Biochemist: The target is an ACT domain-containing protein from Pseudomonadota.

Target sequence: MKDVEIRLEDRPGALSAMAQALGAAGISIEGGGVWRVDGRAVAHFLFDAAAPASETLRARGFHVAAEHPVVSLRLDQETPGQLGLLTGMLGAAGINIAVQYSDHHGQLILVVDDPAGARAIAGAWMQAREARCEGDTDAGDRR

Starting minibinder: MRIRPFRNPLSDSSWALLTPDKDPDEIYVLEIFKSGTYKLYKQEDDKLIKIAESDDLDAVLRLVQ

The predicted pose of the binder on its target:
Amino acid sequence: MKDVEIRLEDRPGALSAMAQALGAAGISIEGGGVWRVDGRAVAHFLFDAAAPASETLRARGFHVAAEHPVVSLRLDQETPGQLGLLTGMLGAAGINIAVQYSDHHGQLILVVDDPAGARAIAGAWMQAREARCEGDTDAGDRR
Amino acid sequence: MRIRPFRNPLSDSSWALLTPDKDPDEIYVLEIFKSGTYKLYKQEDDKLIKIAESDDLDAVLRLVQ
């Protein structure tokens, strides 16, 4: 998965034109959003790493500012405050988060200044969560 | 090598990121148990793969390039 940063006009139809260009090329959007910042529309959209999203958009006259690697993980949706705990871990490790959204499958998506470090921290989070779940289910096995 | 401790609220262990000086794109993770055992993991794609477990920290750290 990759994040693509797109500069759109802040006017009616701008997002639709971009989405139609991708659809005509058979390219699926897997997550992201558009934000209005200082009278401009800044878009971040998630694509399969093999999808030619930037090339397609540029060929259609859209301004692609960058592509970014992403970090993804699944938080427990039933436990409040997990975003705060995870992002606190990243901050304590000196990792800055530039972009955050969710994909269409409920995964947390991050664009960070240290993708490898953030993946490792996310891995440690998931490793510890898995170990706790195994400990909880073993309590009844006696024989 | 660069060492960055971090807290993992789901774990009672101490944790650190290890980045080799010669290959800064490689990330290792050290888990430090209260018992004095060390586990070393290497980041592979989106997973941590355990590559060592020992009471000898120097032996574990020598595996980090």

Structural biologist: Every structure and binding outcome here is a computed prediction, not an assay measurement.

Biochemist: What does the first mutation, T37I, do to predicted affinity?

Structural biologist: It leaves it about the same. Binder position 37, on strand 4, makes no steady target contact as threonine or isoleucine, so the added hydrophobic surface has no apparent partner. We keep the starting design.

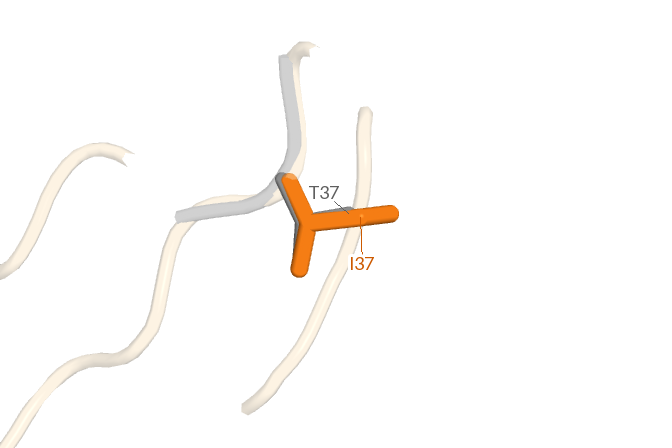
T37I, with no target residue near enough to draw; close-ups show old side chains in gray, new ones in orange and target residues in blue. Dashes in these pictures mark polar contacts in a single prediction; the text counts only contacts that most of the models share.

Biochemist: Does R4E/L10I/D25S improve binding?

Structural biologist: No, it is a large predicted regression, with no reliable bound pose. In the starting binder, Arg4 forms a salt bridge with target Asp114, Leu10 rests against target Trp125, Ala128, Arg129 and Arg132, and Asp25 has no steady contact. Glutamate at position 4 could turn attraction into repulsion, and branched isoleucine may fit the Leu10 site poorly, but their effects can't be separated.

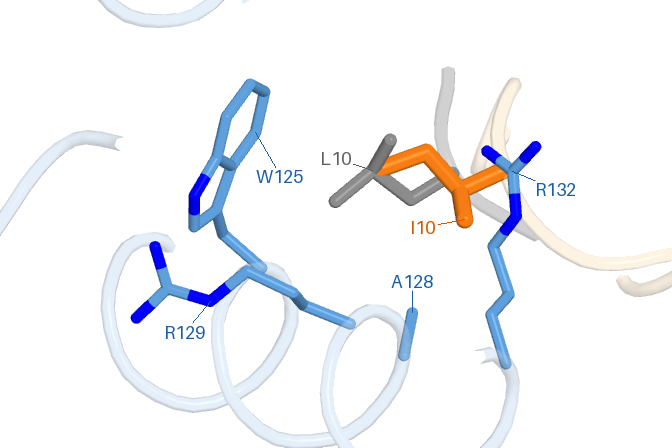
L10I, with the variant overlaid on the earlier pose, beside target Trp125, Ala128, Arg129 and Arg132.

Biochemist: Does R7K cost us anything?

Structural biologist: No, predicted binding holds. Either residue only grazes target Met89, and the positive charge is preserved. Binder Leu17 loses its contact with target Gly117, apparently without consequence. The starting design stays.

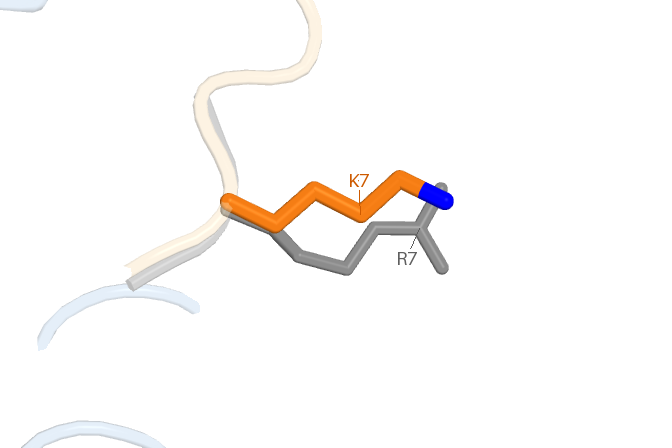
R7K, with no target residue close enough to show.

Biochemist: Would D12G/W15E/T37I make the binder worse or better?

Structural biologist: Better, by prediction, and it becomes the best design so far. Binder Trp15 lies against target Ala124, which Glu15 only brushes, and positions 12 and 37 make no steady contact before or after. Binder Arg4 gains packing on target Ala93. T37I is neutral alone, which points toward the other mutations, but the contacts don't really explain the gain.

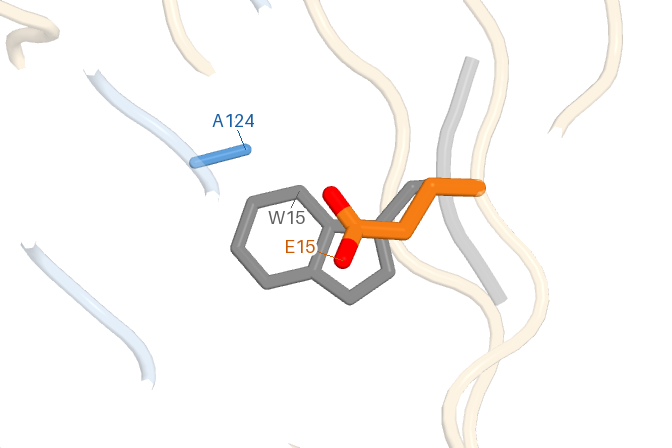
W15E beside target Ala124.

Biochemist: On that new background, what does I27V/K39R/K47R do to affinity?

Structural biologist: It raises predicted affinity, so these mutations also carry forward. Binder Ile27 contacts target Ala116 and Ala120; Val27 keeps both and adds Gly117. A shorter side chain may nestle better against such small helix residues, though it isn't tested alone. Binder Arg39 comes near the like charge of target Arg142, position 47 remains without steady contact, and binder Phe6 loses target Ala124.

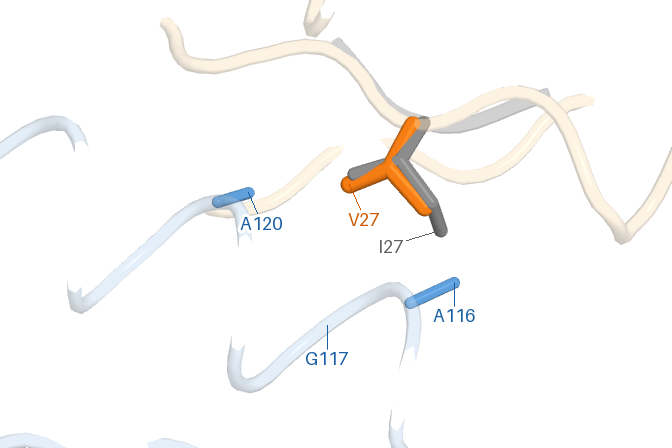
I27V with target Ala116, Gly117 and Ala120.

Biochemist: Is R7H/L10E/L48D an improvement?

Structural biologist: No, predicted binding is far worse, and no dependable pose emerges. Binder Arg7 is marginal, but Leu10 covers the patch around target Trp125, and Leu48 covers target Ala120, Gly123 and Ala124. Burying carboxylates there would mean stripping away their water, a plausible cause, especially at position 48, where those target side chains offer no compensating charge.

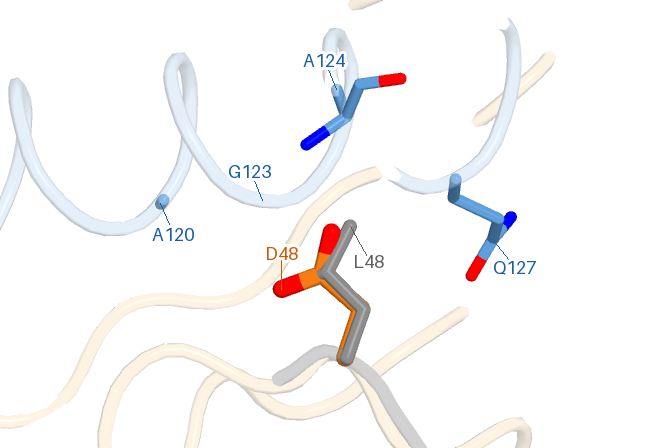
L48D, with the variant placed on the earlier pose, near target Ala120, Gly123, Ala124 and Gln127.

Biochemist: Is there a cost to R7K/S11H/Y41T?

Structural biologist: Yes, a large loss of predicted binding. Binder Tyr41 packs against target Gln127, a contact Thr41 doesn't keep, and binder Asn8 loses its hydrogen bond to the backbone of target Ala124. Where binder Ser11 skims target Ala128 and Arg142, His11 packs on both and hydrogen-bonds to Arg142. Backbone bonds to target Arg143 appear too. R7K is neutral earlier, so I suspect that new contacts with the target's tail can't replace those lost on its helix.

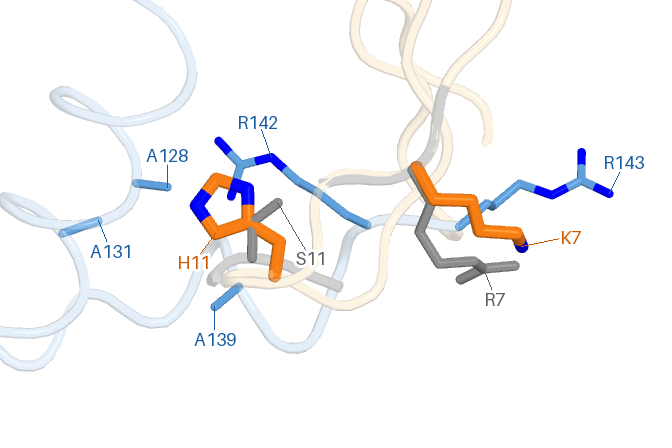
S11H and R7K, with target Ala128, Ala131, Ala139, Arg142 and Arg143.

Biochemist: Would L10N/K34R/Q43Y help or hurt?

Structural biologist: Neither, in the prediction, so it isn't adopted. Binder Asn10 keeps much of leucine's packing and hydrogen-bonds to the backbone of target Trp125, while its own backbone bonds to target Arg132. Those bonds may offset the lost hydrophobic surface. Binder Tyr43 contacts target Arg119 and Ala120 just as glutamine does, and Arg34, like lysine, lies against target Arg143, close to a like charge. Binder Arg39 also gains a salt bridge with target Asp138.

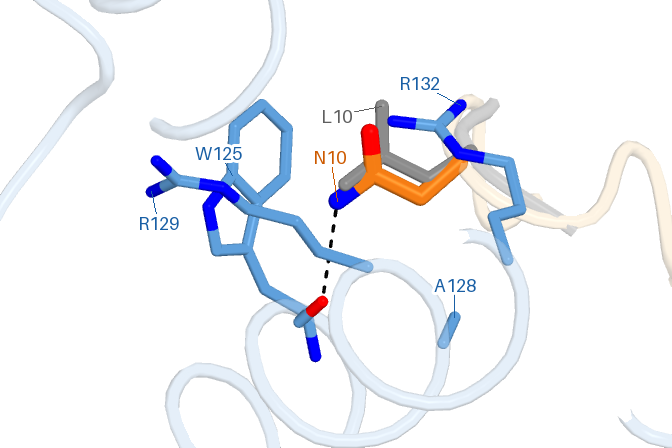
L10N among target Trp125, Ala128, Arg129 and Arg132.

Biochemist: How does P9A/E15R/V29T affect affinity?

Structural biologist: It reduces predicted affinity. Binder Ala9 retains proline's contacts with target Leu85 and Met89, but may leave the loop floppier. Binder Val29 packs on target Ala120, while the more polar Thr29 hardly reaches it. Arg15 gains packing on target Ala124 and a hydrogen bond to target Gln127, yet the combination still falls short.

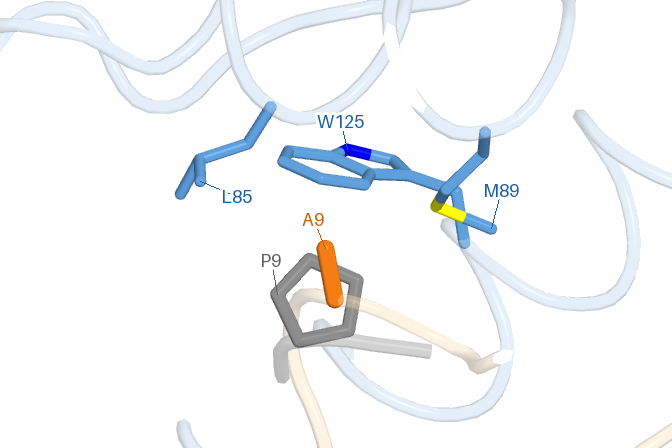
P9A near target Leu85, Met89 and Trp125.

Biochemist: Does the L10N/E15Q/R39K variant bind better?

Structural biologist: No, it is a predicted regression. Binder Asn10 again keeps the packing around target Trp125 and adds hydrogen bonds. Gln15, like glutamate, only grazes target Ala124, and Lys39 trades arginine's proximity to target Arg142 for a faint touch on target Asp138. L10N also appears in a neutral step, so the other mutations may matter more, but these contacts give no clear reason.

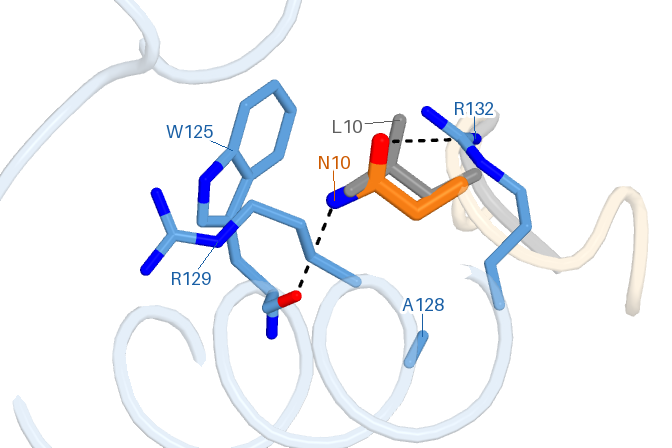
L10N beside target Trp125, Ala128, Arg129 and Arg132.

Biochemist: Do we lose anything with Q43A?

Structural biologist: No, it gains a great deal of predicted binding and becomes the best design so far. Binder Gln43, on strand 4, contacts target Arg119 and Ala120; alanine keeps only Ala120. This mutation stands alone, so it earns the credit. My inference is that a methyl group suits the small target alanine and lets the sheet settle against the helix, whereas glutamine, or the earlier tyrosine, must be accommodated beside Arg119.

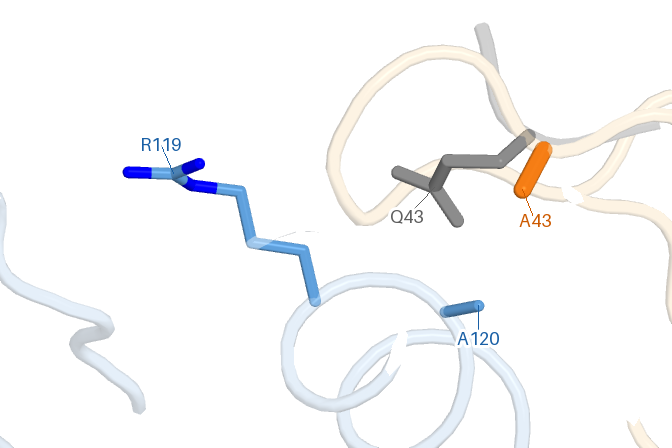
Q43A with target Arg119 and Ala120.

Biochemist: With that alanine in place, would F6V be worse or better?

Structural biologist: Far worse, as modelled. Binder Phe6 reaches from strand 1 to target Met89 and Ile121, hydrophobic residues on separate helices. Valine loses both and touches target Ala92 and Ala93 instead. Binder Arg4 gains a hydrogen bond to the backbone of Ala93, but that is not enough. Valine is probably too short to fill the space the ring occupies.

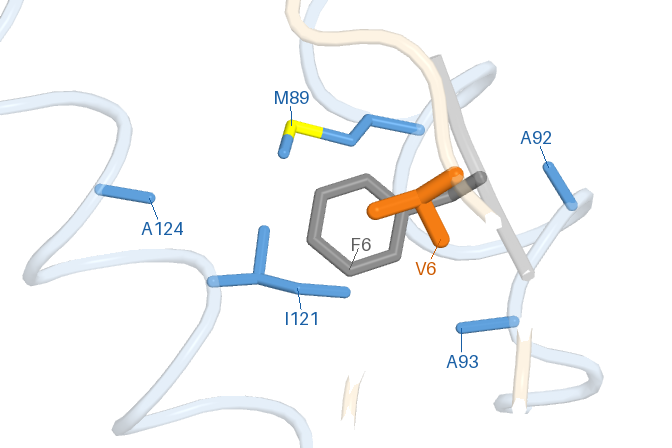
F6V amid target Met89, Ala92, Ala93, Ile121 and Ala124.

Biochemist: What happens to affinity with P5L/L10F/D46T?

Structural biologist: Predicted affinity drops sharply. Binder position 5 still only skims target Ala92 and Ala93, Phe10 meets the same residues as leucine, and Thr46 adds target Met126 to aspartate's contact with target Arg119. Binder Phe6 regains target Ala124, while Asn8 loses target Met89. The contacts hardly explain so large a drop; a bulky ring at position 10, or losing a negative charge beside Arg119, could contribute.

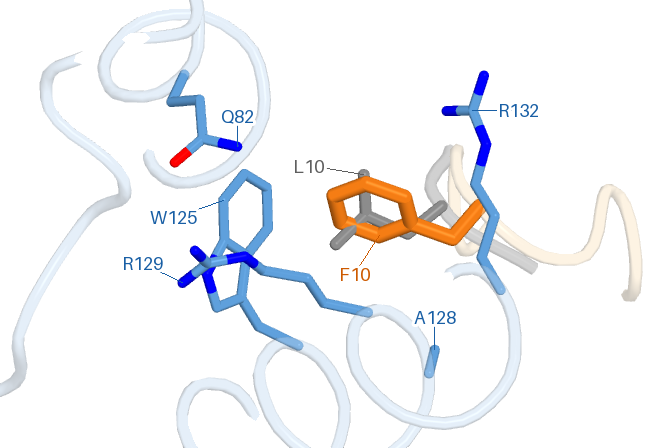
L10F with target Gln82, Trp125, Ala128, Arg129 and Arg132.

Biochemist: Does N8K/P9G/L10P represent an improvement?

Structural biologist: No, a regression in predicted binding. Binder Asn8 packs on target Met89 and bonds to the backbone of target Ala124, Pro9 touches target Leu85 and Met89, and Leu10 covers the Trp125 patch. None of their replacements holds a steady contact. Binder Arg7 takes over both roles of Asn8, which suggests the segment shifts and may cushion the loss.

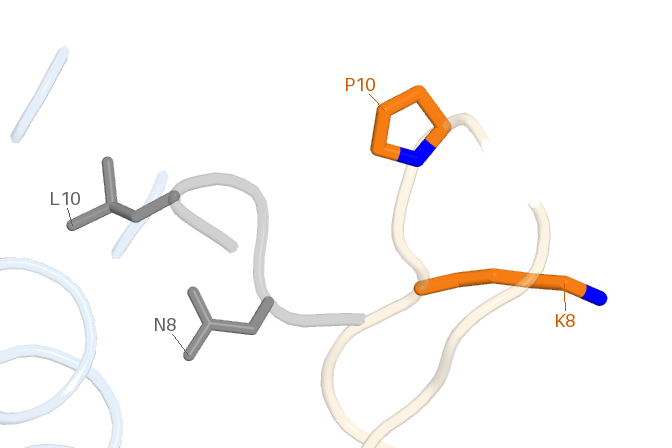
L10P and N8K, with the old binder overlaid on the new pose and no target residue near enough to draw.

Biochemist: Does D25G cost any binding?

Structural biologist: No, predicted binding holds. This binder loop position only brushes target Ala116 as either residue, so its side chain seems to contribute little. The best design so far is unchanged.

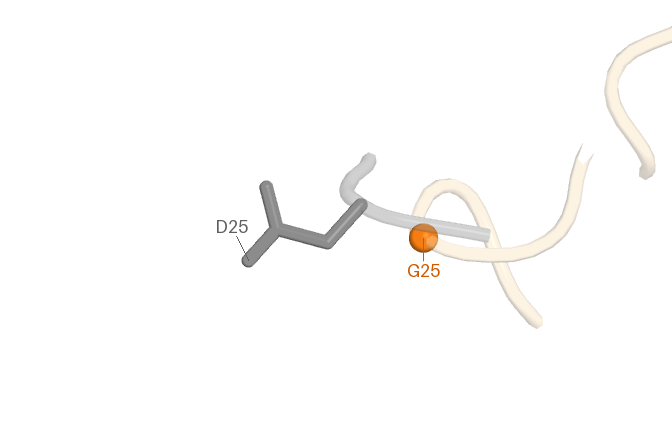
D25G, with no target residue within drawing range.

Biochemist: Would V29N/Y41V/L48N weaken the binder or strengthen it?

Structural biologist: It is expected to weaken it greatly. Binder Tyr41 packs on and hydrogen-bonds to target Gln127, which valine scarcely reaches. Asn48 bonds to Gln127 and the backbone of target Gly123, but gives up leucine's packing on target Ala124. Position 29 stays marginal, and binder Ala43 loses target Ala120. The new hydrogen bonds seem a poor trade for close nonpolar packing.

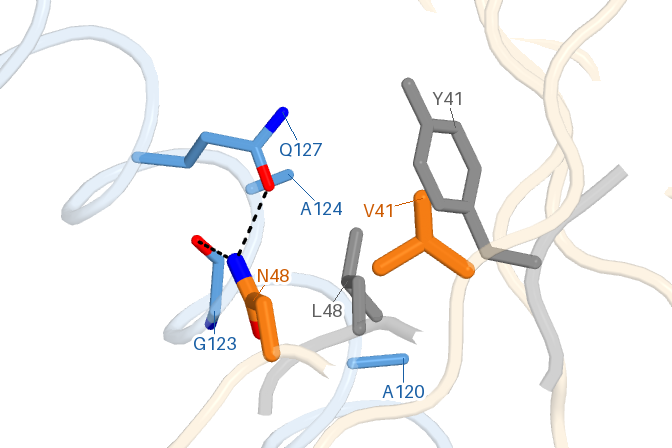
L48N and Y41V near target Ala120, Gly123, Ala124 and Gln127.

Biochemist: What does S11V/L17I/V29A do to affinity?

Structural biologist: It lowers predicted affinity by a wide margin. Binder Ile17 keeps leucine's contacts with target Gly117 and Ile121, but Ala29 loses valine's light touch on target Ala120. Binder Val27 also comes off Gly117 and Ala120, and Arg4 off target Ala93. Binder Val11 packs on target Ala128 and Arg142, and Lys34 engages target Asp141. Reshaping the sheet's face may loosen its fit on the helix, with tail contacts again failing to compensate.

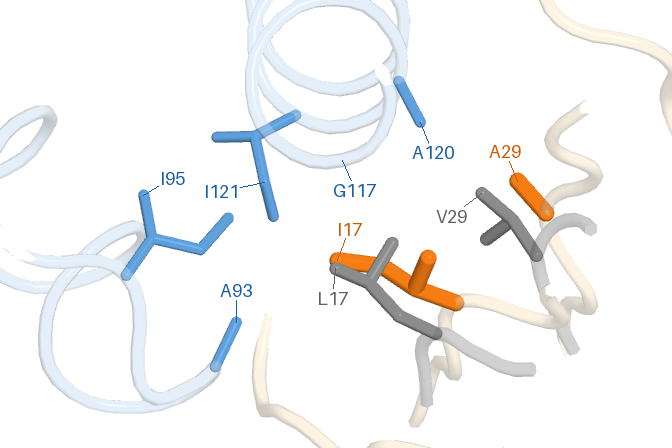
L17I and V29A, with target Ala93, Ile95, Gly117, Ala120 and Ile121.

Biochemist: Is R4Y/R7L/P9A a gain in binding?

Structural biologist: No, it is a large predicted regression, without a trustworthy pose. Tyrosine can't reproduce the salt bridge from binder Arg4 to target Asp114. That is my main suspect, since the other step replacing Arg4 also loses its pose. Still, neither isolates it, and here the binder also loses Pro9, which packs on target Leu85 and Met89, along with the marginal Arg7.

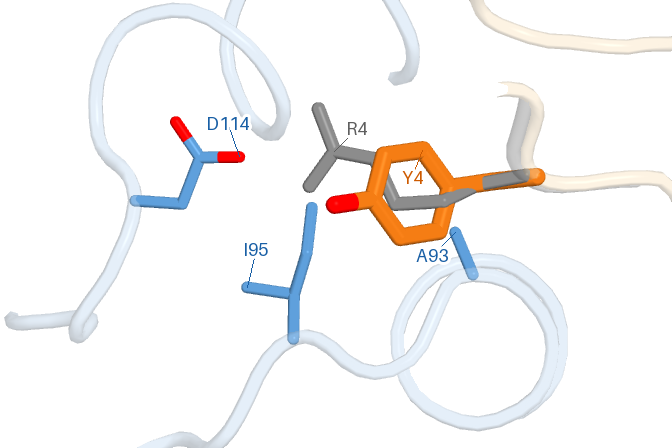
R4Y, with the variant set on the earlier pose, beside target Ala93, Ile95 and Asp114.

Biochemist: Do we give anything up with R7Q?

Structural biologist: No, predicted binding is about level. Glutamine grazes target Met89 just as arginine does, so a charge at binder position 7 appears dispensable. The best design so far stays.

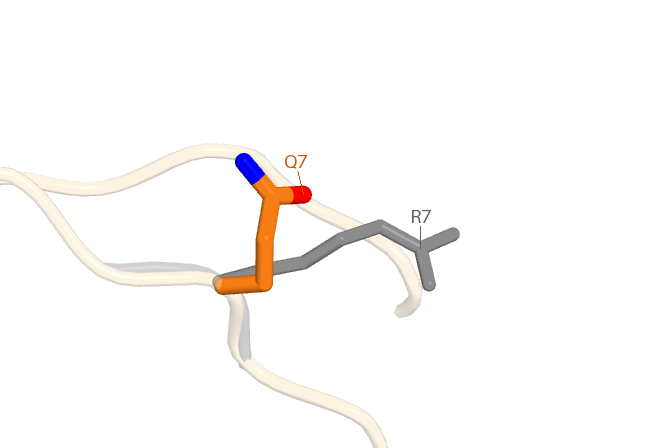
R7Q, with no target residue close enough to appear.

Biochemist: Which design is best overall?

Structural biologist: The one combining D12G/W15E/T37I, I27V/K39R/K47R and Q43A. It is predicted to bind far better than the start, with a confidently modelled interface.

Final sequence: MRIRPFRNPLSGSSEALLTPDKDPDEVYVLEIFKSGIYRLYKAEDDRLIKIAESDDLDAVLRLVQ

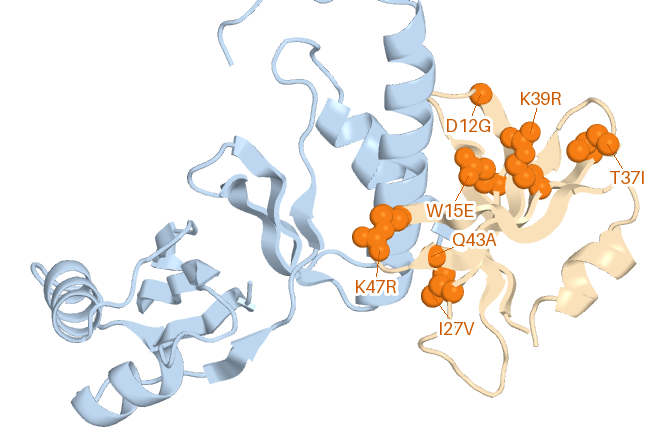
The whole final complex, with the target pale blue, the binder pale orange and side chains that differ from the start as orange spheres.

Biochemist: So what does this target want from a binder?

Structural biologist: The predictions favor a close-fitting, largely nonpolar sheet against the target helix running from Ala116 to Arg132. The clearest evidence is for a small alanine at binder position 43, facing target Ala120, and a large phenylalanine at position 6, reaching target Met89 and Ile121. Binder Leu17, Val27 and Leu48 cover the helix's glycines and alanines, while Asn8, Pro9 and Leu10 follow the surface from target Leu85 and Met89 to Trp125 and Arg132. The favored polar contacts are binder Arg4 with target Asp114, Tyr41 with target Gln127, and Asn8 with the backbone of target Ala124.

The predictions argue against shrinking binder Phe6. Less certainly, because those mutations come in groups, they also disfavor replacing Arg4, shortening Tyr41, making position 48 polar, or putting an acid at position 10. Binder positions 7, 25 and 37 tolerate the single mutations tried, and extra contacts with the target's tail appear to be no substitute for a snug fit on its helices.